The nanobody covers a mostly helical surface of its target, where an exposed tryptophan lies among charged and polar side chains, next to a short loop. The target is a Ner winged helix-turn-helix DNA-binding domain-containing protein from Candidatus Competibacteraceae.

Target sequence: MTTEPHSKNTNSRALWIKHQLERLGTSYAQIAREEGVSRQAVNKAVYAPYPKMERAIAKRLGLTAREIWPERYP

Starting nanobody: QVQLQESGGGLVQAGGSLRLSCTASGRTSSIVFAGWFRQAPGKEREFVATVLRRTGLTDYADSVKGRFTISRDNAKNTVYLQMNSLKPEDTAVYYCAAVGGVRGRLAEEFDYWGQGTQVTVSS

The predicted pose of the binder on its target:
Amino acid sequence: MTTEPHSKNTNSRALWIKHQLERLGTSYAQIAREEGVSRQAVNKAVYAPYPKMERAIAKRLGLTAREIWPERYP
Amino acid sequence: QVQLQESGGGLVQAGGSLRLSCTASGRTSSIVFAGWFRQAPGKEREFVATVLRRTGLTDYADSVKGRFTISRDNAKNTVYLQMNSLKPEDTAVYYCAAVGGVRGRLAEEFDYWGQGTQVTVSS
């Protein structure tokens, strides 16, 4: 198990998520429009617990929120 | 606990191909994200490719994109790396890695590692 600071691991996963959404033809902004929220709200879920937006992001990736952020769902 | 075992390494001439395999055993249902890293002598482990177990979504290092293909066979708990158009610069020990959640490209983000398989590309 890695012991790296959370900010480094958070940035790496955040880049992966953003990259995969782009490859799938969507984005944080597009998810925000579809969910009726601000882009900032969608982005918040990447870095901090926000179950509703976690599920929204995960759905577009074909994953569960637990698969992306297992540390938030013990 | 998860154990990873690589196979398929060897010596090949530049321009050739190799297929690496990585078979997982133990608590394999916990694996979400798997991939390959490589390490040349005197260098740090570098990211090669990753694949999501359930969906097959992939990510590749720029230096291998278009030449390498990662895939998985979930029924066999196996991840593959098809390496085509090999170059001497691809010479390294290739390591299989896995983890129970989504990660990026950093080696320290992965919890389980194989012992590595040597790939040598002669010019």
């Amino acid at each position: 198990m890695t012991t790296e600071p959370h900010s480094k691991n958070t940035n790496s996963r955040a880049l992966w998520i953003k990259h995969q959404l782009e490859r799938l033809g969507t984005s944080y902004a597009q998810i925000a429009r579809e969910e009726g929220v601000s882009r900032q709200a969608v982005n918040k879920a990447v870095y901090a617990p926000y179950p509703k937006m976690e599920r929204a992001i995960a759905k577009r990736l074909g994953l569960t929120a637990r698969e992306i952020w297992p540390e938030r769902y013990p | 606990q998860v154990q990873l075992q690589e196979s398929g390494g060897g010596l090949v001439q530049a321009g050739g191909s190799l297929r690496l395999s990585c078979t997982a055993s133990g608590r394999t249902s916990s694996i979400v994200f798997a991939g390959w890293f490589r390490q040349a002598p005197g260098k740090e482990r570098e990211f090669v490719a990753t694949v999501l177990r359930r969906t097959g979504l992939t990510d590749y290092a720029d230096s291998v994109k278009g030449r390498f293909t990662i895939s998985r066979d979930n029924a066999k708990n196996t991840v593959y790396l098809q390496m085509n158009s090999l170059k001497p610069e691809d010479t390294a020990v290739y390591y299989c890695a896995a983890v129970g959640g989504v990660r990026g490209r950093l080696a320290e983000e992965f919890d389980y590692w194989g012992q590595g398989t040597q790939v040598t590309v002669s010019s």

Numbering runs sequentially along each chain and follows no antibody scheme. At the start, the binder's CDR1 touches target W16, CDR2 reaches target W16, Q20, R23, G62, L63 and E67, and CDR3 lies along the target helix from K8 to W16 while also meeting target E67 and I68. Every structure and every effect on binding here comes from a prediction, so each is at best a reasonable guess, and none has been measured. Each design is made from, and compared with, the best so far, called the incumbent.

## Lysine at 54

What happens when R54K trades one positive side chain for another in CDR2? The design comes out ahead in the prediction and becomes the incumbent. Arginine forms a salt bridge with target E67 and a hydrogen bond to the backbone of target G62. Lysine keeps the bridge, gives up the hydrogen bond and rests against target L63, so its flexible hydrocarbon stem may suit that leucine.

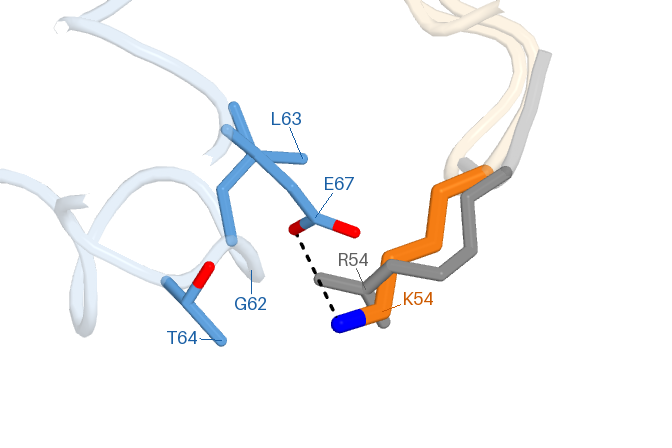
R54K, with the old side chain in gray, the new one in orange, and target G62, L63, T64 and E67 in blue. The close-ups each come from a single predicted structure, whose polar contacts are dashed; the text counts only contacts that most of the models share.

## Positions 52, 99 and 100

How does L52I/V99A/G100P fare, changing CDR2 and CDR3 together? It comes out far ahead in the prediction, and all three mutations are carried forward. Isoleucine meets target W16 and L63 as leucine does, and binder T55 gains contact with that L63. Neither residue at 99 touches the target steadily, and proline at 100 only grazes target P70. Better packing or a better-set loop is plausible, but this design cannot assign the credit.

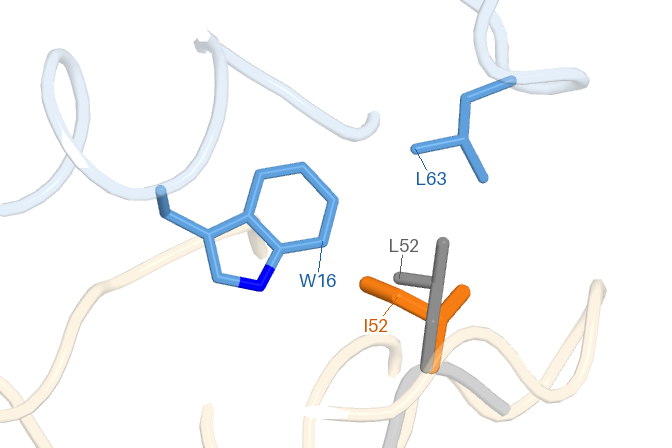
L52I beside target W16 and L63.

## Serine at 33

And if F33S removes an aromatic ring from CDR1? The prediction puts this design ahead, making it the new incumbent. Phenylalanine leans on target W16, whereas serine has no steady partner. Binder D59 now reaches that tryptophan, while binder E108 loses its salt bridge to target K8. Removing the ring perhaps lets CDR2 settle more comfortably around the tryptophan.

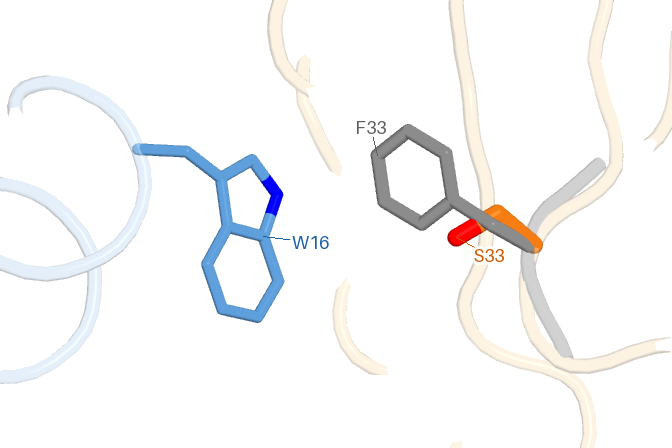
F33S near target W16.

## Phenylalanine at 59

What does D59F do by replacing an acid with a ring in CDR2? It comes out level, so D59 stays. Aspartate lies against target W16, and phenylalanine touches both W16 and target H19. The wider contact brings no evident gain in predicted binding.

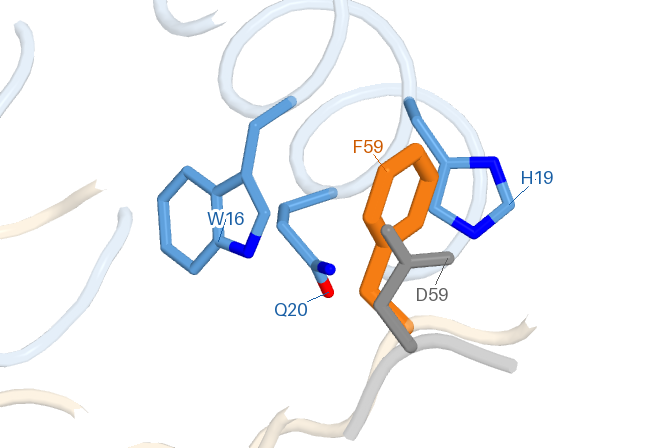
D59F with target W16, H19 and Q20.

## Histidine at 109

Where does E109H, in CDR3, leave the design? Behind the incumbent in the prediction. Glutamate rests on target N9 and hydrogen-bonds to target S12. Histidine still touches N9 and adds hydrogen bonds to its side chain and backbone, but lets go of S12. The backbone of binder R103 picks up that serine, apparently without making up for the glutamate.

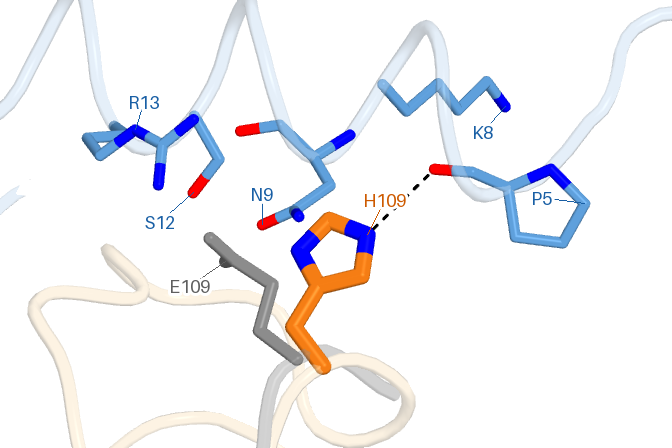
E109H among target K8, N9, S12 and R13.

## Arginine at 54

What if K54R restores the original residue in the present background? The two designs come out about even, and lysine is retained. Arginine keeps the salt bridge to target E67 and exchanges packing on target L63 for the hydrogen bond to target G62, with which binder T55 loses contact. Lysine's earlier advantage therefore seems to depend on the surrounding sequence.

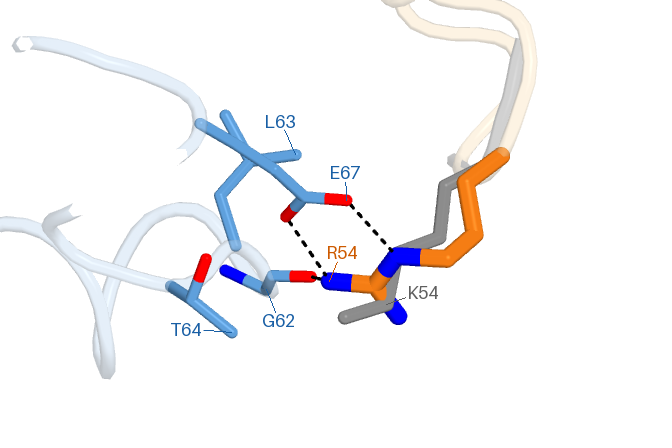
K54R beside target G62, L63, T64 and E67.

## Leucine at 58

Does T58L, a more hydrophobic choice in CDR2, make a difference? The prediction has it level, and threonine stays. Both residues hydrogen-bond to target Q20 and R23 through their backbone, which the mutation preserves. Binder L57 gains contact with target Q20 while binder K65 approaches the like charge of target R23, changes that may be minor or may cancel.

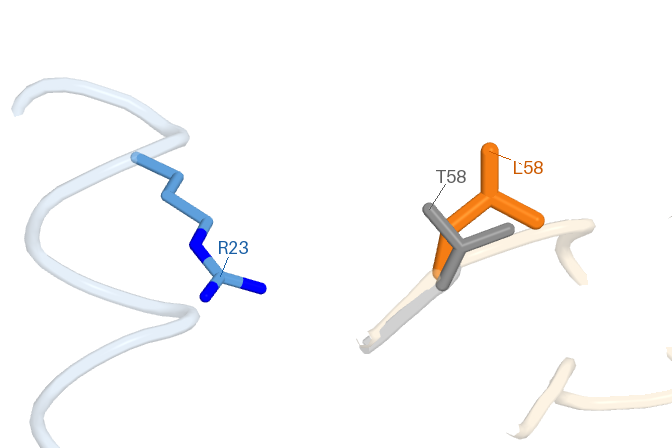
T58L next to target R23.

## Methionine at 58

How about the longer, unbranched side chain of T58M? This also comes out even and is not adopted. The backbone hydrogen bonds to target Q20 and R23 persist, and binder K65 again sits near target R23. Methionine finds no steady contact of its own, which probably explains the indifference.

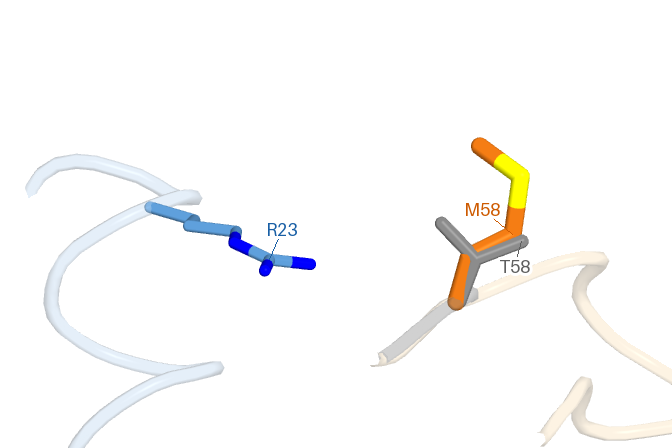
T58M alongside target R23.

## Positions 52, 102 and 103

What comes of I52W/V102K/R103M, which adds bulk and moves a positive charge? The design falls far behind in the prediction and has no reliable placement on the target. In the incumbent, I52 touches target W16 and L63, V102 nestles among target R13, W16 and I68, and R103 lies near the similarly charged target R13. Crowding by tryptophan or burial of lysine could be responsible, but there are no trustworthy new contacts to read, and the mutations cannot be separated.

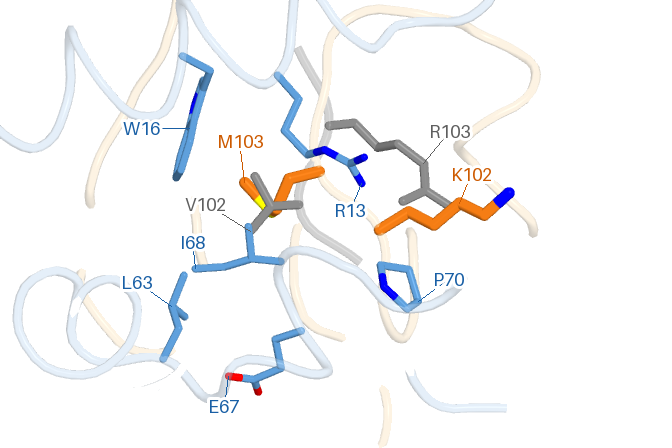
V102K and R103M with target R13, W16, E67 and I68.

## Histidine at 102

What does V102H do by itself? It comes out far behind, with the complex too uncertain to interpret. Besides packing against target R13, W16 and I68, valine makes a backbone-to-backbone hydrogen bond with target E67. A larger, more polar ring probably fits that recess poorly. A change at this position alone is enough to unsettle the predicted complex.

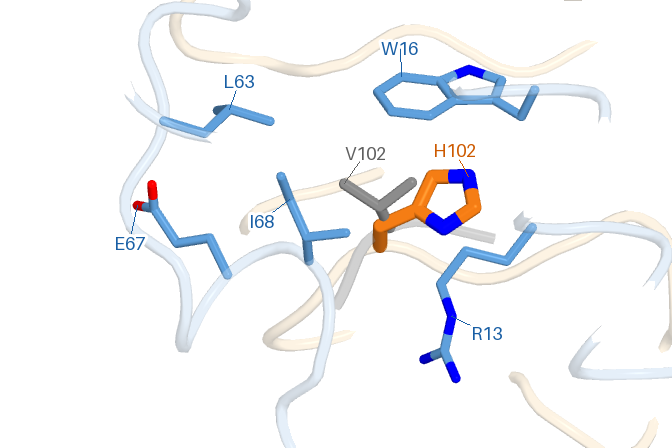
V102H amid target R13, W16, L63, E67 and I68.

## Glutamine at 58

How does the polar amide of T58Q compare? It draws level in the prediction, leaving the incumbent in place. Glutamine makes the same backbone hydrogen bonds to target Q20 and R23 as threonine. With leucine, methionine and glutamine all tolerated, the main chain appears to do the work here.

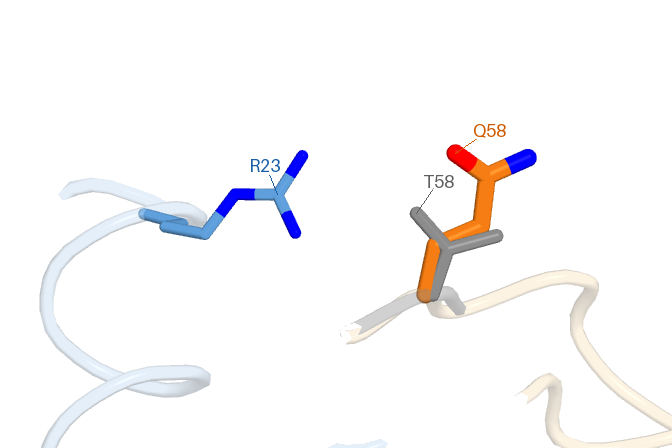
T58Q near target R23.

## Proline at 104

What follows when G104P constrains the CDR3 backbone? The prediction places the design far behind. Glycine only brushes target S12, R13 and W16, whereas proline presses on S12 and R13. Binder R105 and E109 both lose their hydrogen bonds to target S12, suggesting that the ring displaces or reshapes the loop.

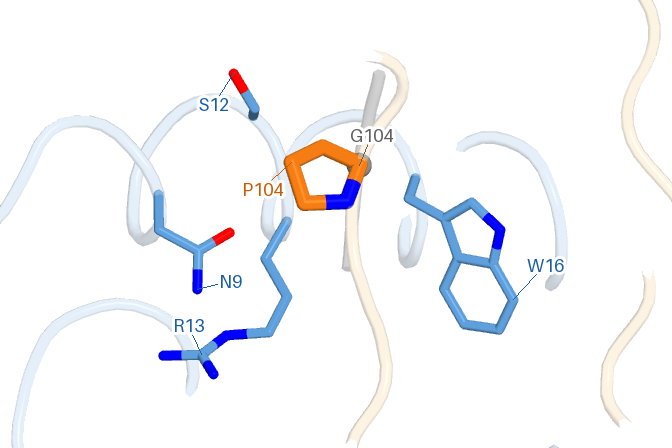
G104P against target N9, S12, R13 and W16.

## Glutamate at 105

Does reversing a charge with R105E matter? Yes, the design comes out behind in the prediction. Arginine and glutamate both hydrogen-bond to target S12 through the backbone, so the contacts do not explain the loss. Unlike position 58, this is a backbone contact where the side chain still seems to count.

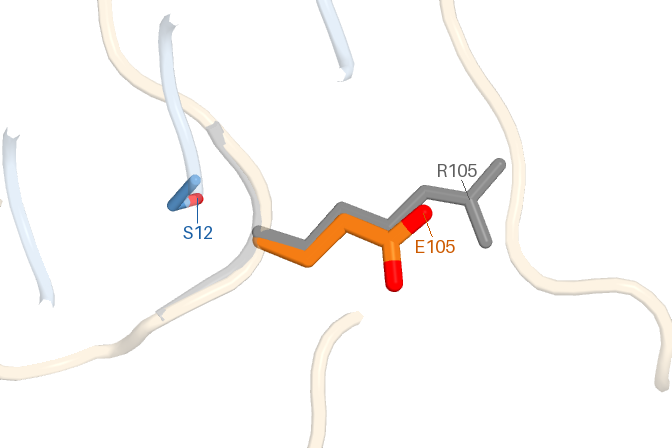
R105E beside target S12.

## Asparagine at 104

What about G104N, which adds a small polar side chain? It ends up far behind the incumbent. Asparagine turns glycine's glancing touch into packing on target W16, and binder L57 reaches target Q20. However, binder V102 loses target R13, and binder R105 loses its hydrogen bond to target S12. Since two such different replacements disturb their neighbors, the loop probably needs glycine's small size or backbone freedom.

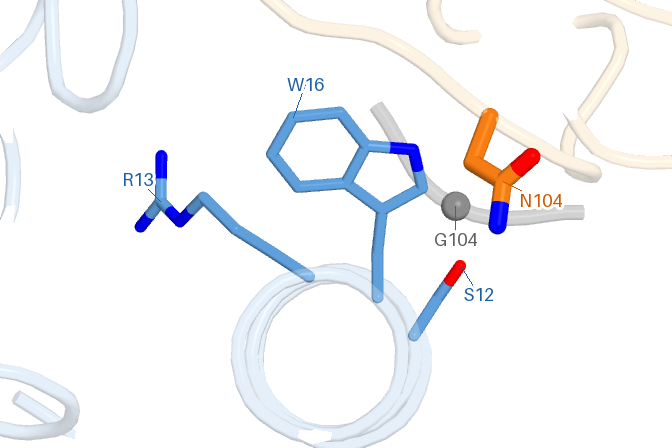
G104N with target S12, R13 and W16.

## Glycine at 100

What happens when P100G undoes one of the earlier mutations? The prediction is about even, and proline remains. Proline skims target E67 and P70, and glycine skims only P70. Proline thus looks dispensable in this background, which points toward L52I, V99A or both for the earlier large gain, without isolating either.

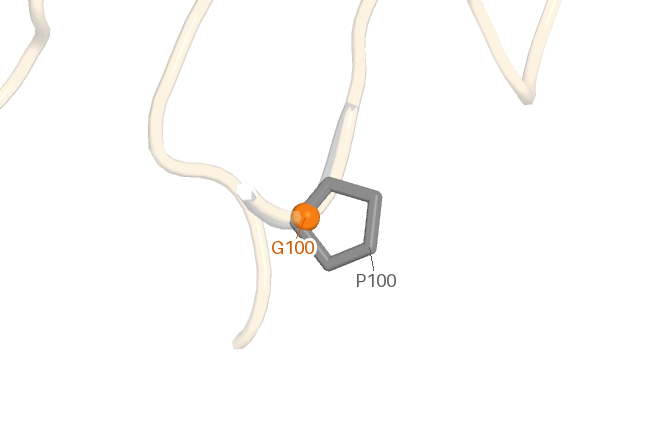
P100G, with no target residue close enough to be drawn.

## Leucine at 102

How does the interface respond to V102L, one carbon larger and still hydrophobic? This design comes out far behind in the prediction. Leucine keeps valine's partners, target R13, W16 and I68, and the backbone hydrogen bond with target E67, so the contacts alone give no reason. Taken with histidine, the result suggests a space closely matched to valine's size and shape.

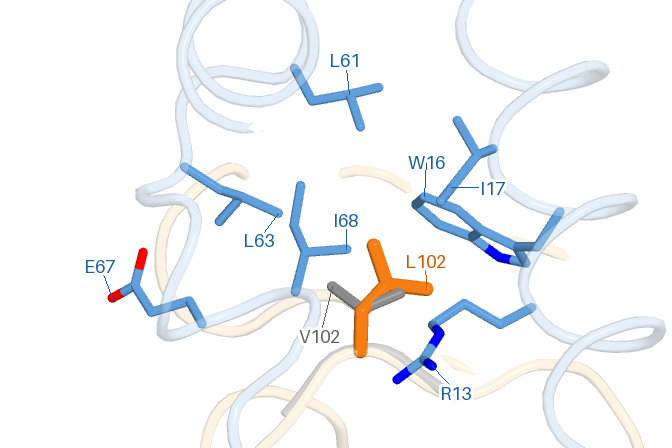
V102L surrounded by target R13, W16, I17, L61, L63, E67 and I68.

## Positions 32, 52 and 109

Where does V32T/I52V/E109T land, with a mutation in each CDR? It comes out behind and is set aside. Position 32 still touches target E67, and position 52 still meets target W16 and L63. Threonine at 109 keeps target N9 but loses the hydrogen bond to target S12. The backbones of binder R103 and L106 bond to that serine instead, and binder E108 regains its salt bridge to target K8. The lost bond echoes E109H, though any of the three mutations could contribute.

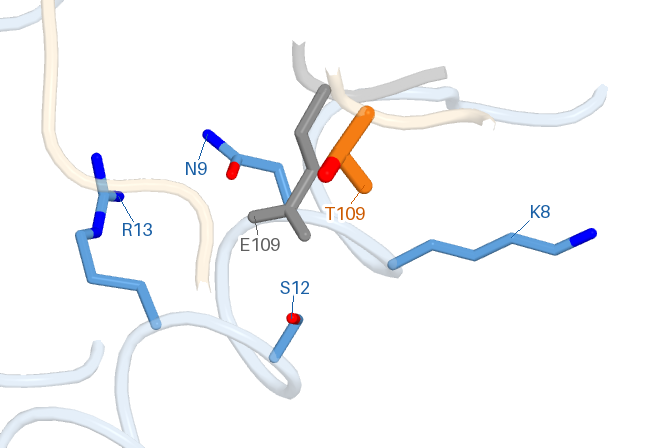
E109T near target K8, N9, S12 and R13.

## Arginine at 109

And what of E109R, from negative to positive? The prediction leaves it behind the incumbent. Arginine stays against target N9, loses the hydrogen bond to target S12 and brings its charge close to target R13. Elsewhere, the backbone of binder R103 bonds to target S12, and binder L106 touches target N9. Repulsion may add to the cost, but every replacement at 109 removes both the negative charge and the bond to serine, making those losses the likelier shared cause.

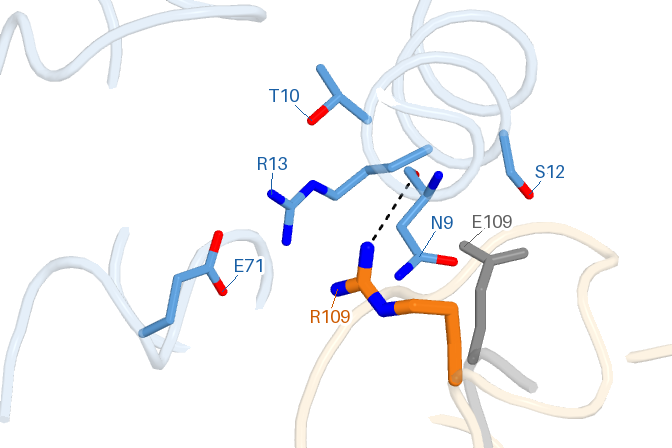
E109R among target N9, T10, S12, R13 and E71.

## What the target wants

The best design overall carries F33S/L52I/R54K/V99A/G100P. It comes out far ahead of the starting nanobody in the prediction, with a confidently modelled interface.

Final sequence: QVQLQESGGGLVQAGGSLRLSCTASGRTSSIVSAGWFRQAPGKEREFVATVIRKTGLTDYADSVKGRFTISRDNAKNTVYLQMNSLKPEDTAVYYCAAAPGVRGRLAEEFDYWGQGTQVTVSS

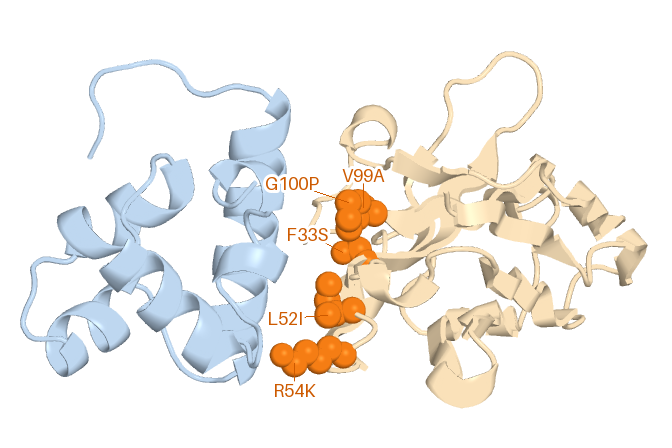
The whole final complex, with the target in pale blue, the binder in pale orange and the side chains that differ from the start as orange spheres.

The predictions favor a closely fitted CDR3. That means valine at binder 102 against target R13, W16 and I68, glycine at 104 where the loop passes the helix, and glutamate at 109 to hydrogen-bond with target S12. Arginine is preferred to glutamate at 105, for reasons that remain unclear.

Around target W16 and L63, the favored design has a branched aliphatic residue, isoleucine, at binder 52, and a small serine in place of the ring at 33. A positive side chain at binder 54 pairs with target E67, with lysine and arginine about equal in the final background. Binder 58 holds target Q20 and R23 through its backbone and accepts varied side chains, while 59 and 100 each tolerate the alternative tried.

The predictions argue against enlarging binder 102, giving 104 a side chain, making 105 acidic or removing the acid at 109. On this surface, they tend to favor a close fit that preserves the hydrogen bonds to target S12 over simply adding contacts.